Our target is a BrnT family toxin from Nitrobacteraceae: MAEDNSDFELLAPNGFEWDDVKSDANLVKHGITFDDASEVFYGPIVIRKSTRNNEERWLAIGISHDRLMSVIFTRRNDLIRIISARRPRPDEKRAYRNASMGRSAQGKD

Our binder is a nanobody, which starts out like this: EVQLVESGGGVVQPGGSLRLSCAASGFTLSNFFLYWYRQAAGIERELIAAIGPGGSTRYVDSVKGRFTISRDNSENTMYLQMNSLRAEDTGLYYCATLGFSGGSDAVLYWGQGTLVTVSS

Predicted complex (target, then binder):
């Protein structure tokens, strides 16, 4: 149940962006391009705040090409800016599994 | 206030068609990730279709080629066209979107659902 209706904000991106050099580096390091990482947004997904920085940063946990992955992103100029993508940590896998077991996070009643 | 309201469900024979609607109020659908989920009795709610900003679509294999998700920005409404319906398509159908509440986690928001019954 949502207690704070005044702060509701929808995730309203106009698309994706990223630094191509960083995507190439991520492919070498983790086997994941940012184009592949963007696919997690089209399937079942868990998104949570990642770390405190000078900018907003988020962690998306979802599936791309039958692989679970963690995608670090920010919102910039109404776009999802992908920063990195990697294999999920154990706690991130658990978070994804718990959400997929039908537990409602903030469903409307 | 943000609301999503599903409609268009009903009883249909196998092989039939239905079009579900998801009307949004309190926000404009045009640039959002939007989803259709369904829930059959005794199983977890499953995502079946998604449409992203710019209109790219994705489907689970069980509905691919039979279901079409679309968006009409002038009506602030998302649709699911369901053709060649099968008994296993029976269930509650929910539309959903991602949102933030209080700046902590993004969550799925969805409505009450609309019931689709495919009976032989």
């Amino acid at each position: 149940m949502a207690e704070d209706n005044s702060d509701f904000e929808l995730l309203a991106p106009n698309g994706f962006e990223w630094d191509d050099v960083k995507s190439d580096a991520n492919l070498v390091k983790h086997g994941i391009t940012f184009d592949d990482a963007s696919e997690v947004f089209y399937g079942p997904i868990v998104i949570r705040k990642s770390t405190r920085n000078n900018e907003e940063r988020w962690l998306a946990i979802g599936i791309s090409h039958d692989r679970l992955m963690s995608v670090i992103f920010t919102r910039r100029n109404d776009l999802i800016r992908i920063i990195s993508a990697r294999r999920p940590r154990p706690d991130e896998k658990r978070a994804y599994r718990n959400a997929s077991m039908g537990r409602s996070a903030q469903g409307k009643d | 206030e943000v609301q999503l309201v599903e409609s268009g469900g009903g009883v249909v024979q196998p092989g039939g068609s239905l079009r579900l609607s998801c009307a949004a109020s309190g926000f404009t659908l045009s640039n959002f990730f939007l989803y259709w989920y369904r829930q059959a009795a005794g199983i977890e709610r499953e995502l079946i279709a998604a449409i992203g900003p710019g209109g790219s679509t994705r489907y689970v294999d069980s509905v691919k080629g039979r279901f079409t998700i679309s968006r009409d920005n002038s009506e602030n409404t998302m649709y699911l066209q369901m053709n060649s319906l099968r008994a296993e398509d029976t269930g509650l159908y929910y539309c959903a979107t991602l949102g933030f509440s209080g700046g902590s986690d993004a969550v799925l928001y969805w409505g009450q659902g609309t019931l689709v019954t495919v009976s032989s």

Residues are numbered sequentially along each chain, not by an antibody scheme. Every structure and outcome you will meet is predicted by computation; nothing has been measured.

Let's walk across the site. The target presents F41 and Y42 on a helix, then a loop running through I45, and I47 and W58 on strands. The binder's CDR1 and CDR2 loops gather around the helix, with F33 against both aromatic rings. Its CDR3 lies along the strands and also meets target residues F8 to L11. Each variant edits the best binder so far, which we'll call the incumbent.

## Variant 1: A106P/L108Y

We begin in CDR3 with A106P/L108Y, and computed binding goes up. Proline cannot donate a backbone hydrogen bond, and the one alanine made with target I47 disappears, but the ring rests against both I47 and W58. Where leucine only grazed target G107, tyrosine hydrogen-bonds to the backbone of target I45 and leans on I45 and A105. The added packing plausibly helps, though we cannot divide the credit. Both edits are carried forward.

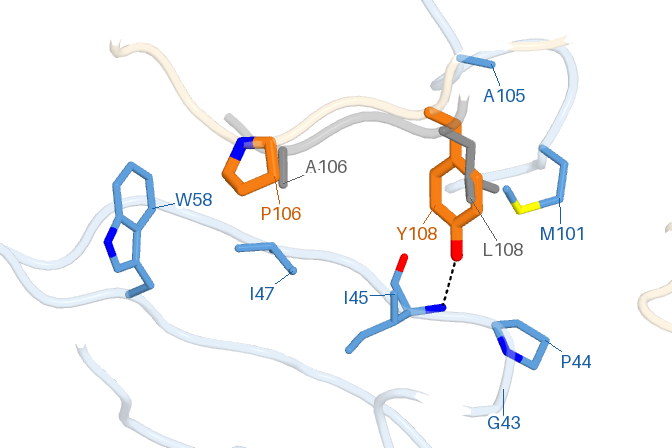
A106P/L108Y, with old side chains in gray, new ones in orange, and target residues including I45, I47 and W58 in blue. These views use one predicted model apiece and draw its polar contacts as dashes; the discussion ignores those that don't recur across predictions.

## Variant 2: R58N/F100M

R58N/F100M is strongly disfavored by the calculation. In the incumbent, R58 of CDR2 forms a salt bridge with target E39 and lies against Y42, while F100 of CDR3 rests on target R75. The edits shorten one side chain and trade the other's ring for a flexible chain. No reliable pose emerges, so we cannot tell which change matters.

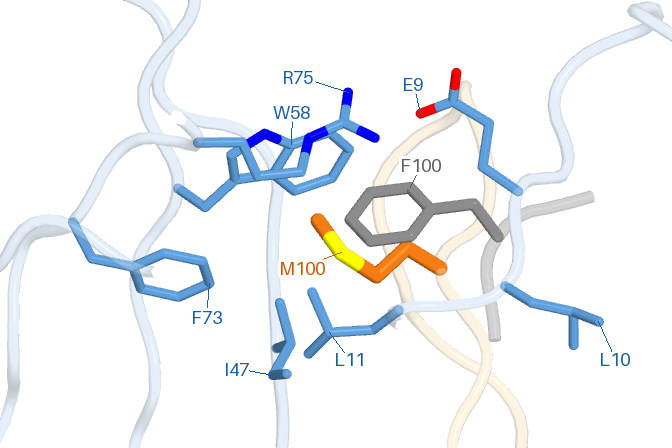
F100M, shown with target W58, F73 and R75.

## Variant 3: G52L/D105Q

With G52L/D105Q, computed binding goes down. Leucine in CDR2 presses on target Y42, which glycine hardly reached, and glutamine in CDR3 keeps aspartate's contact with target W58. But the binder moves: its A50 and S56 leave target Y42, and its F33 leaves target F41. Bulk at 52 may crowd its neighbors off the helix, although this pair does not isolate it.

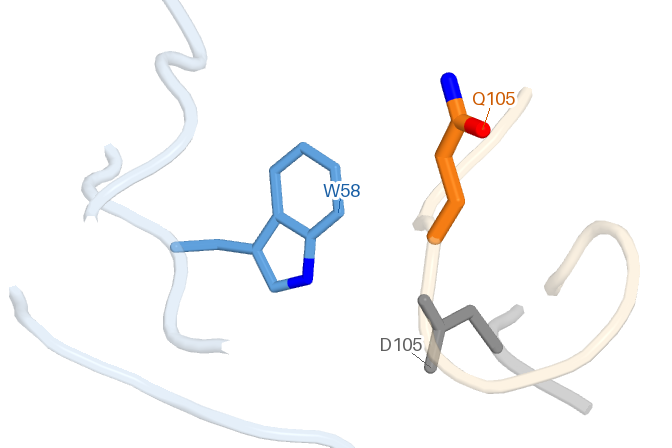
D105Q beside target W58, with the old binder laid onto the new pose.

## Variant 4: R58P/G103L

Next comes R58P/G103L, and computed binding falls steeply. Proline removes the arginine that met target E39 and Y42, while leucine replaces a CDR3 glycine with no consistent partner. The binder can no longer be placed with confidence. Both edits restrict the backbone, which is one possible cause.

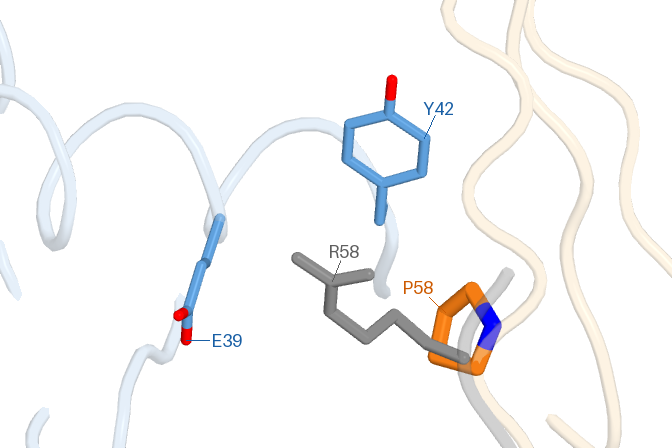
R58P, with target E39 and Y42.

## Variant 5: N31W/P106V

The calculation disfavors N31W/P106V. In CDR1, asparagine only brushed target A12, and tryptophan now settles on target N14. Valine at 106 touches target I47 and W58, just as proline did. These contacts don't explain the decline, and we keep the incumbent.

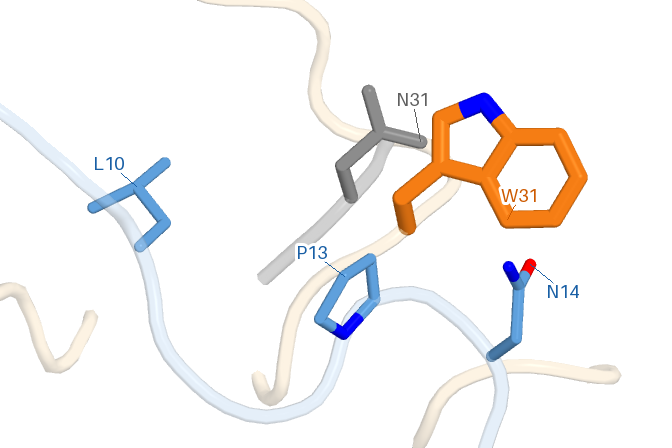
N31W near target L10, P13 and N14.

## Variant 6: R58E

R58E reverses a charge, and computed binding goes up. The salt bridge to target E39 is gone, but glutamate still lies against target Y42. The binder shifts, bringing its V2 and F27 onto target L10 and giving its N31 a backbone hydrogen bond with target N14. So the salt bridge appears dispensable, and the gain may come from the new seating. This becomes our incumbent.

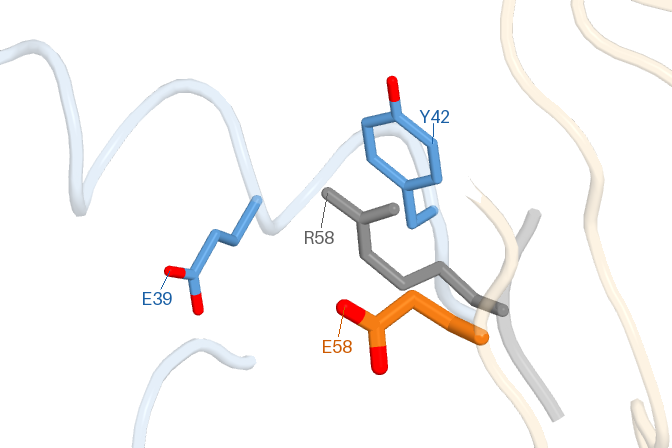
R58E alongside target E39 and Y42.

## Variant 7: S104P/Y108L

Back in CDR3, S104P/Y108L sends computed binding far down. The incumbent's S104 hydrogen-bonds to target E56 and makes a backbone hydrogen bond to target W58, while its Y108 covers target I45. The variant has no dependable pose. Proline lacks both a hydroxyl and a backbone NH, so it could disrupt those bonds, but the leucine may contribute too.

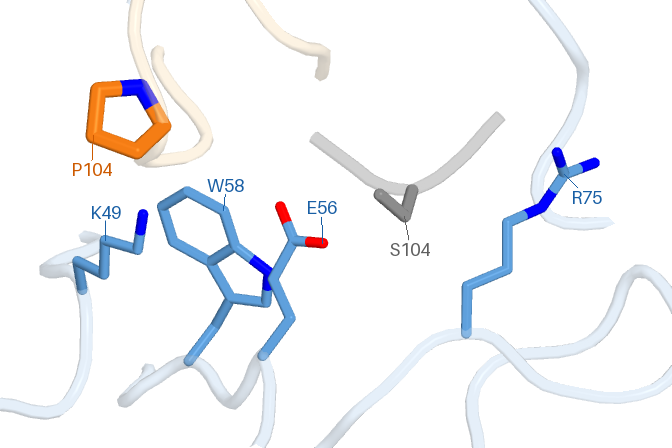
S104P laid onto the earlier design's pose, with target K49, E56, W58 and R75.

## Variant 8: V107R/Y108F

V107R/Y108F is heavily disfavored by the calculation. A long, charged side chain replaces a valine that skimmed target L10, and the binder's ring over target I45 loses its hydroxyl. The prediction settles on no convincing complex, leaving us without new contacts to separate the two effects.

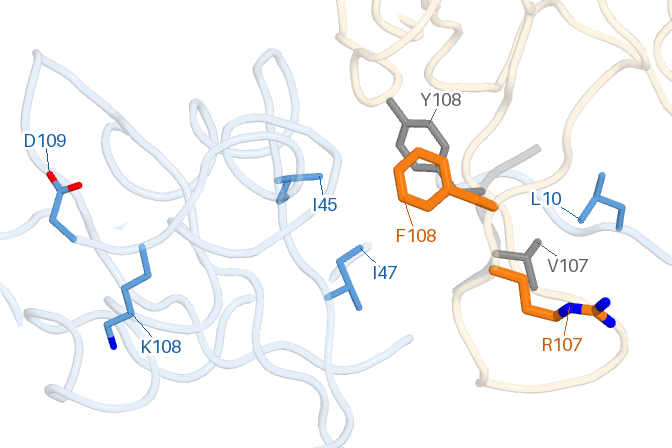
V107R/Y108F, with target L10, I45 and I47.

## Variant 9: S104I

Now take S104I alone: computed binding drops sharply, and the pose becomes uncertain. Isoleucine cannot reproduce serine's side-chain hydrogen bond to target E56, and it brings branched, greasy bulk beside the backbone bond to target W58. Together with the proline variant, this suggests that binder position 104 suits something small and polar.

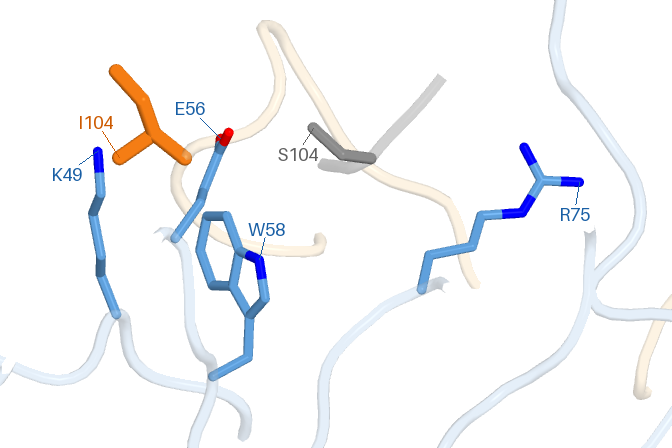
S104I placed on the earlier design's pose, near target E56 and W58.

## Variant 10: L98F/S101T

The CDR3 pair L98F/S101T is favored by the calculation. Leucine touched target F41; phenylalanine reaches F41, I45, I47, F73 and I80, a hydrophobic patch spanning helix, loop and strands. Serine at 101 lay against target F8, whereas threonine makes a backbone hydrogen bond to target R75.

The binder also resettles, releasing target F8 and L10, while its N31, F33 and F100 gain target D78, I80 and W58, respectively. Better filling of the hydrophobic patch is an attractive explanation, though the edits arrive together. We carry both forward.

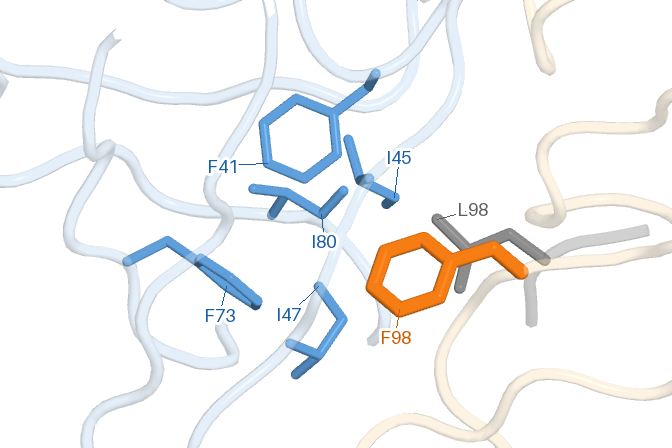
L98F among target F41, I45, I47, F73 and I80.

## Variant 11: F100W/G103W

With F100W/G103W, computed binding goes a long way down. The incumbent's F100 is now surrounded by target W58, F73, R75, D78, L79 and I80, and its G103 makes a backbone hydrogen bond to R75. Two tryptophans may be more than this closely fitted loop can hold, but there is no trustworthy pose to check that against.

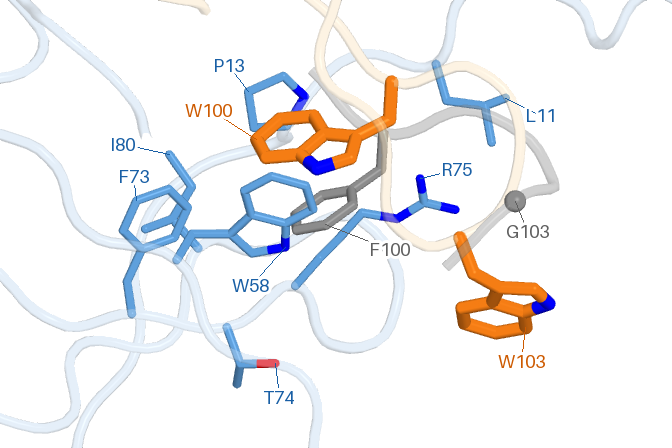
F100W/G103W, with target W58, F73, R75 and I80.

## Variant 12: A50Y/F98Y

The calculation strongly disfavors A50Y/F98Y and finds no clear placement for it. In CDR2, a large ring replaces the methyl group that sat against target Y42. In CDR3, a hydroxyl is added to the ring that occupied the hydrophobic patch around target F41 and F73. Crowding at the first position or burying a polar group at the second could each be costly.

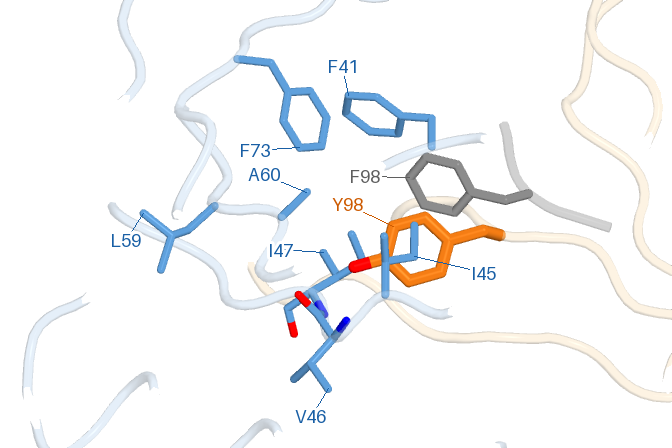
F98Y laid onto the earlier design's pose, among target F41, I45, I47 and F73.

## Variant 13: Y35L/T101S

For Y35L/T101S, computed binding is much lower. The binder's Y35, in CDR1, hydrogen-bonded to the backbone of target F41 and leaned on Y42; leucine holds no lasting contact. Serine at 101 only grazes target R75, where threonine had a backbone hydrogen bond. The binder's S104 regains its bond to target E56, but that apparently cannot make up for loosening two loops at once.

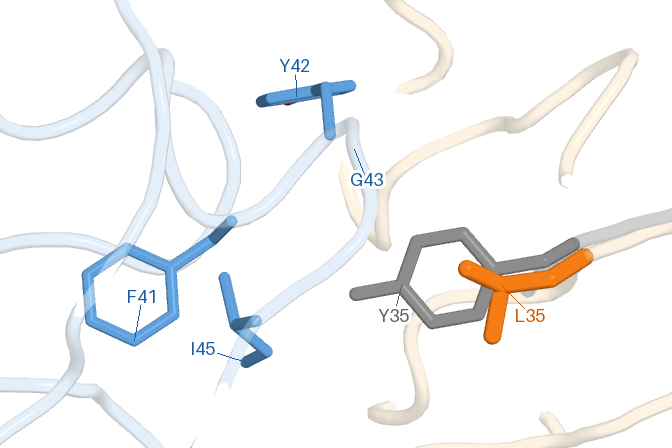
Y35L beside target F41, Y42, G43 and I45.

## Variant 14: D105Q/Y108L

D105Q/Y108L leaves computed binding about level. Glutamine stays on target W58 and gives up aspartate's salt bridge with target K49, but it also removes a negative charge near target E56, so those effects may cancel. Leucine loses tyrosine's contact with target I45. As the pose shifts, the binder's F100 sheds some packing, while its E44 and W110 pick up target S100 and G107. With no net advantage, the incumbent stays.

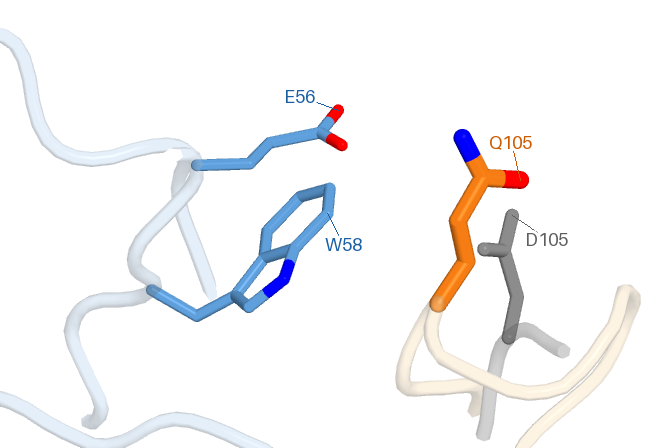
D105Q near target E56 and W58, with the old binder laid onto the new pose.

## Variant 15: F100V

Computed binding plunges with the single edit F100V. Phenylalanine stretched from target W58 and F73 across to L79 and I80; with valine, no well-defined complex is predicted. Valine is hydrophobic too, so we can infer that this position needs the reach and flat face of the ring.

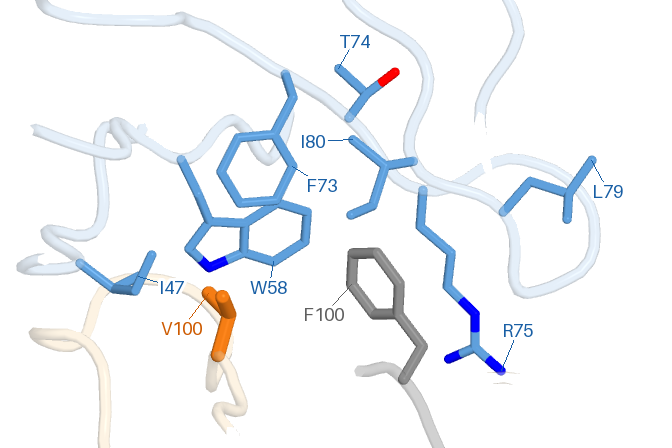
F100V set on the earlier design's pose, with target W58, F73, R75, L79 and I80.

## Variant 16: P53N/G54D

In CDR2, P53N/G54D is disfavored by the calculation by a wide margin. Proline rested on target G15, which asparagine scarcely reaches. Aspartate makes fuller contact with target N14 than glycine did and hydrogen-bonds to target Y42. Farther away, however, the binder's F100 loses target D78 and L79, and its D105 loses the salt bridge to target K49. Changing a proline-glycine turn may disturb how the whole binder sits.

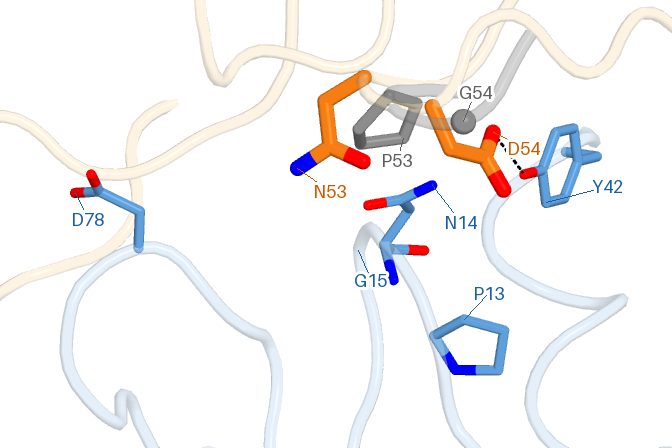
P53N/G54D, with target N14, G15, Y42 and D78.

## Variant 17: G52A

G52A adds just a methyl group, and computed binding goes down. Glycine only skirted target Y42, whereas alanine touches both N14 and Y42. The binder's S56 and S104 gain hydrogen bonds to target N14 and E56, while its F100 loses target L79. The contacts alone don't account for the result, but both alanine and the earlier leucine fit the idea that this position is best left without a side chain.

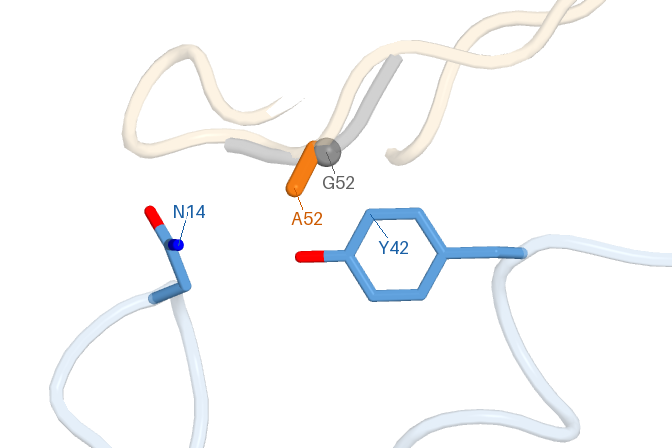
G52A beside target N14 and Y42.

## What this target wants

The best design overall is variant 10, which carries R58E/L98F/S101T/A106P/L108Y and has far better computed binding than the start, with a confidently predicted interface.

Here is its sequence: EVQLVESGGGVVQPGGSLRLSCAASGFTLSNFFLYWYRQAAGIERELIAAIGPGGSTEYVDSVKGRFTISRDNSENTMYLQMNSLRAEDTGLYYCATFGFTGGSDPVYYWGQGTLVTVSS

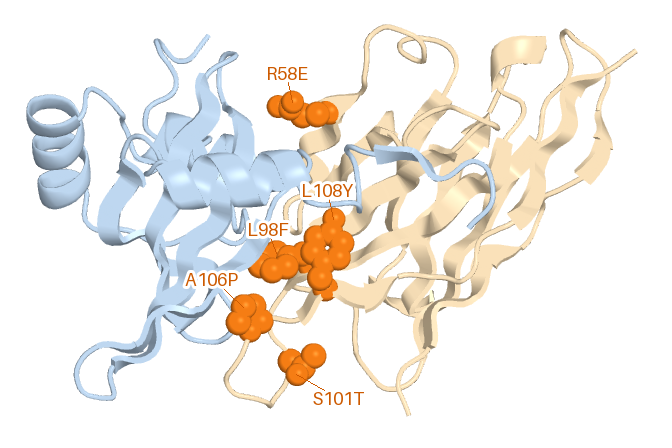
The whole final complex, with the target in pale blue, the binder in pale orange, and side chains that differ from the start as orange spheres.

The predictions favor an aromatic core in the binder's CDR3: F98 on the hydrophobic patch around target F41, I47 and F73, and F100 among target W58, R75 and I80. Around that core, the binder's T101 and G103 make backbone hydrogen bonds to target R75, its P106 rests on target W58 and F73, and position 104 seems best kept small and polar. Binder positions 105 and 108 look more negotiable, since they changed together at little computed cost.

At the target's F41 and Y42, the favored binder offers aromatic F33 and hydrogen-bonding Y35, backed by a compact CDR2 with A50, G52, P53 and G54. At binder position 58, glutamate is preferred to arginine despite the lost salt bridge.

The predictions argue against adding bulk at binder position 52, shrinking the ring at 100, or putting a branched hydrophobic residue at 104. Less directly, because the edits came in pairs, they also warn against enlarging 50, 100 or 103, adding a hydroxyl at 98, or replacing Y35 or the proline-glycine turn. A new local contact is no promise of better computed binding, so judge each edit by how the whole interface responds.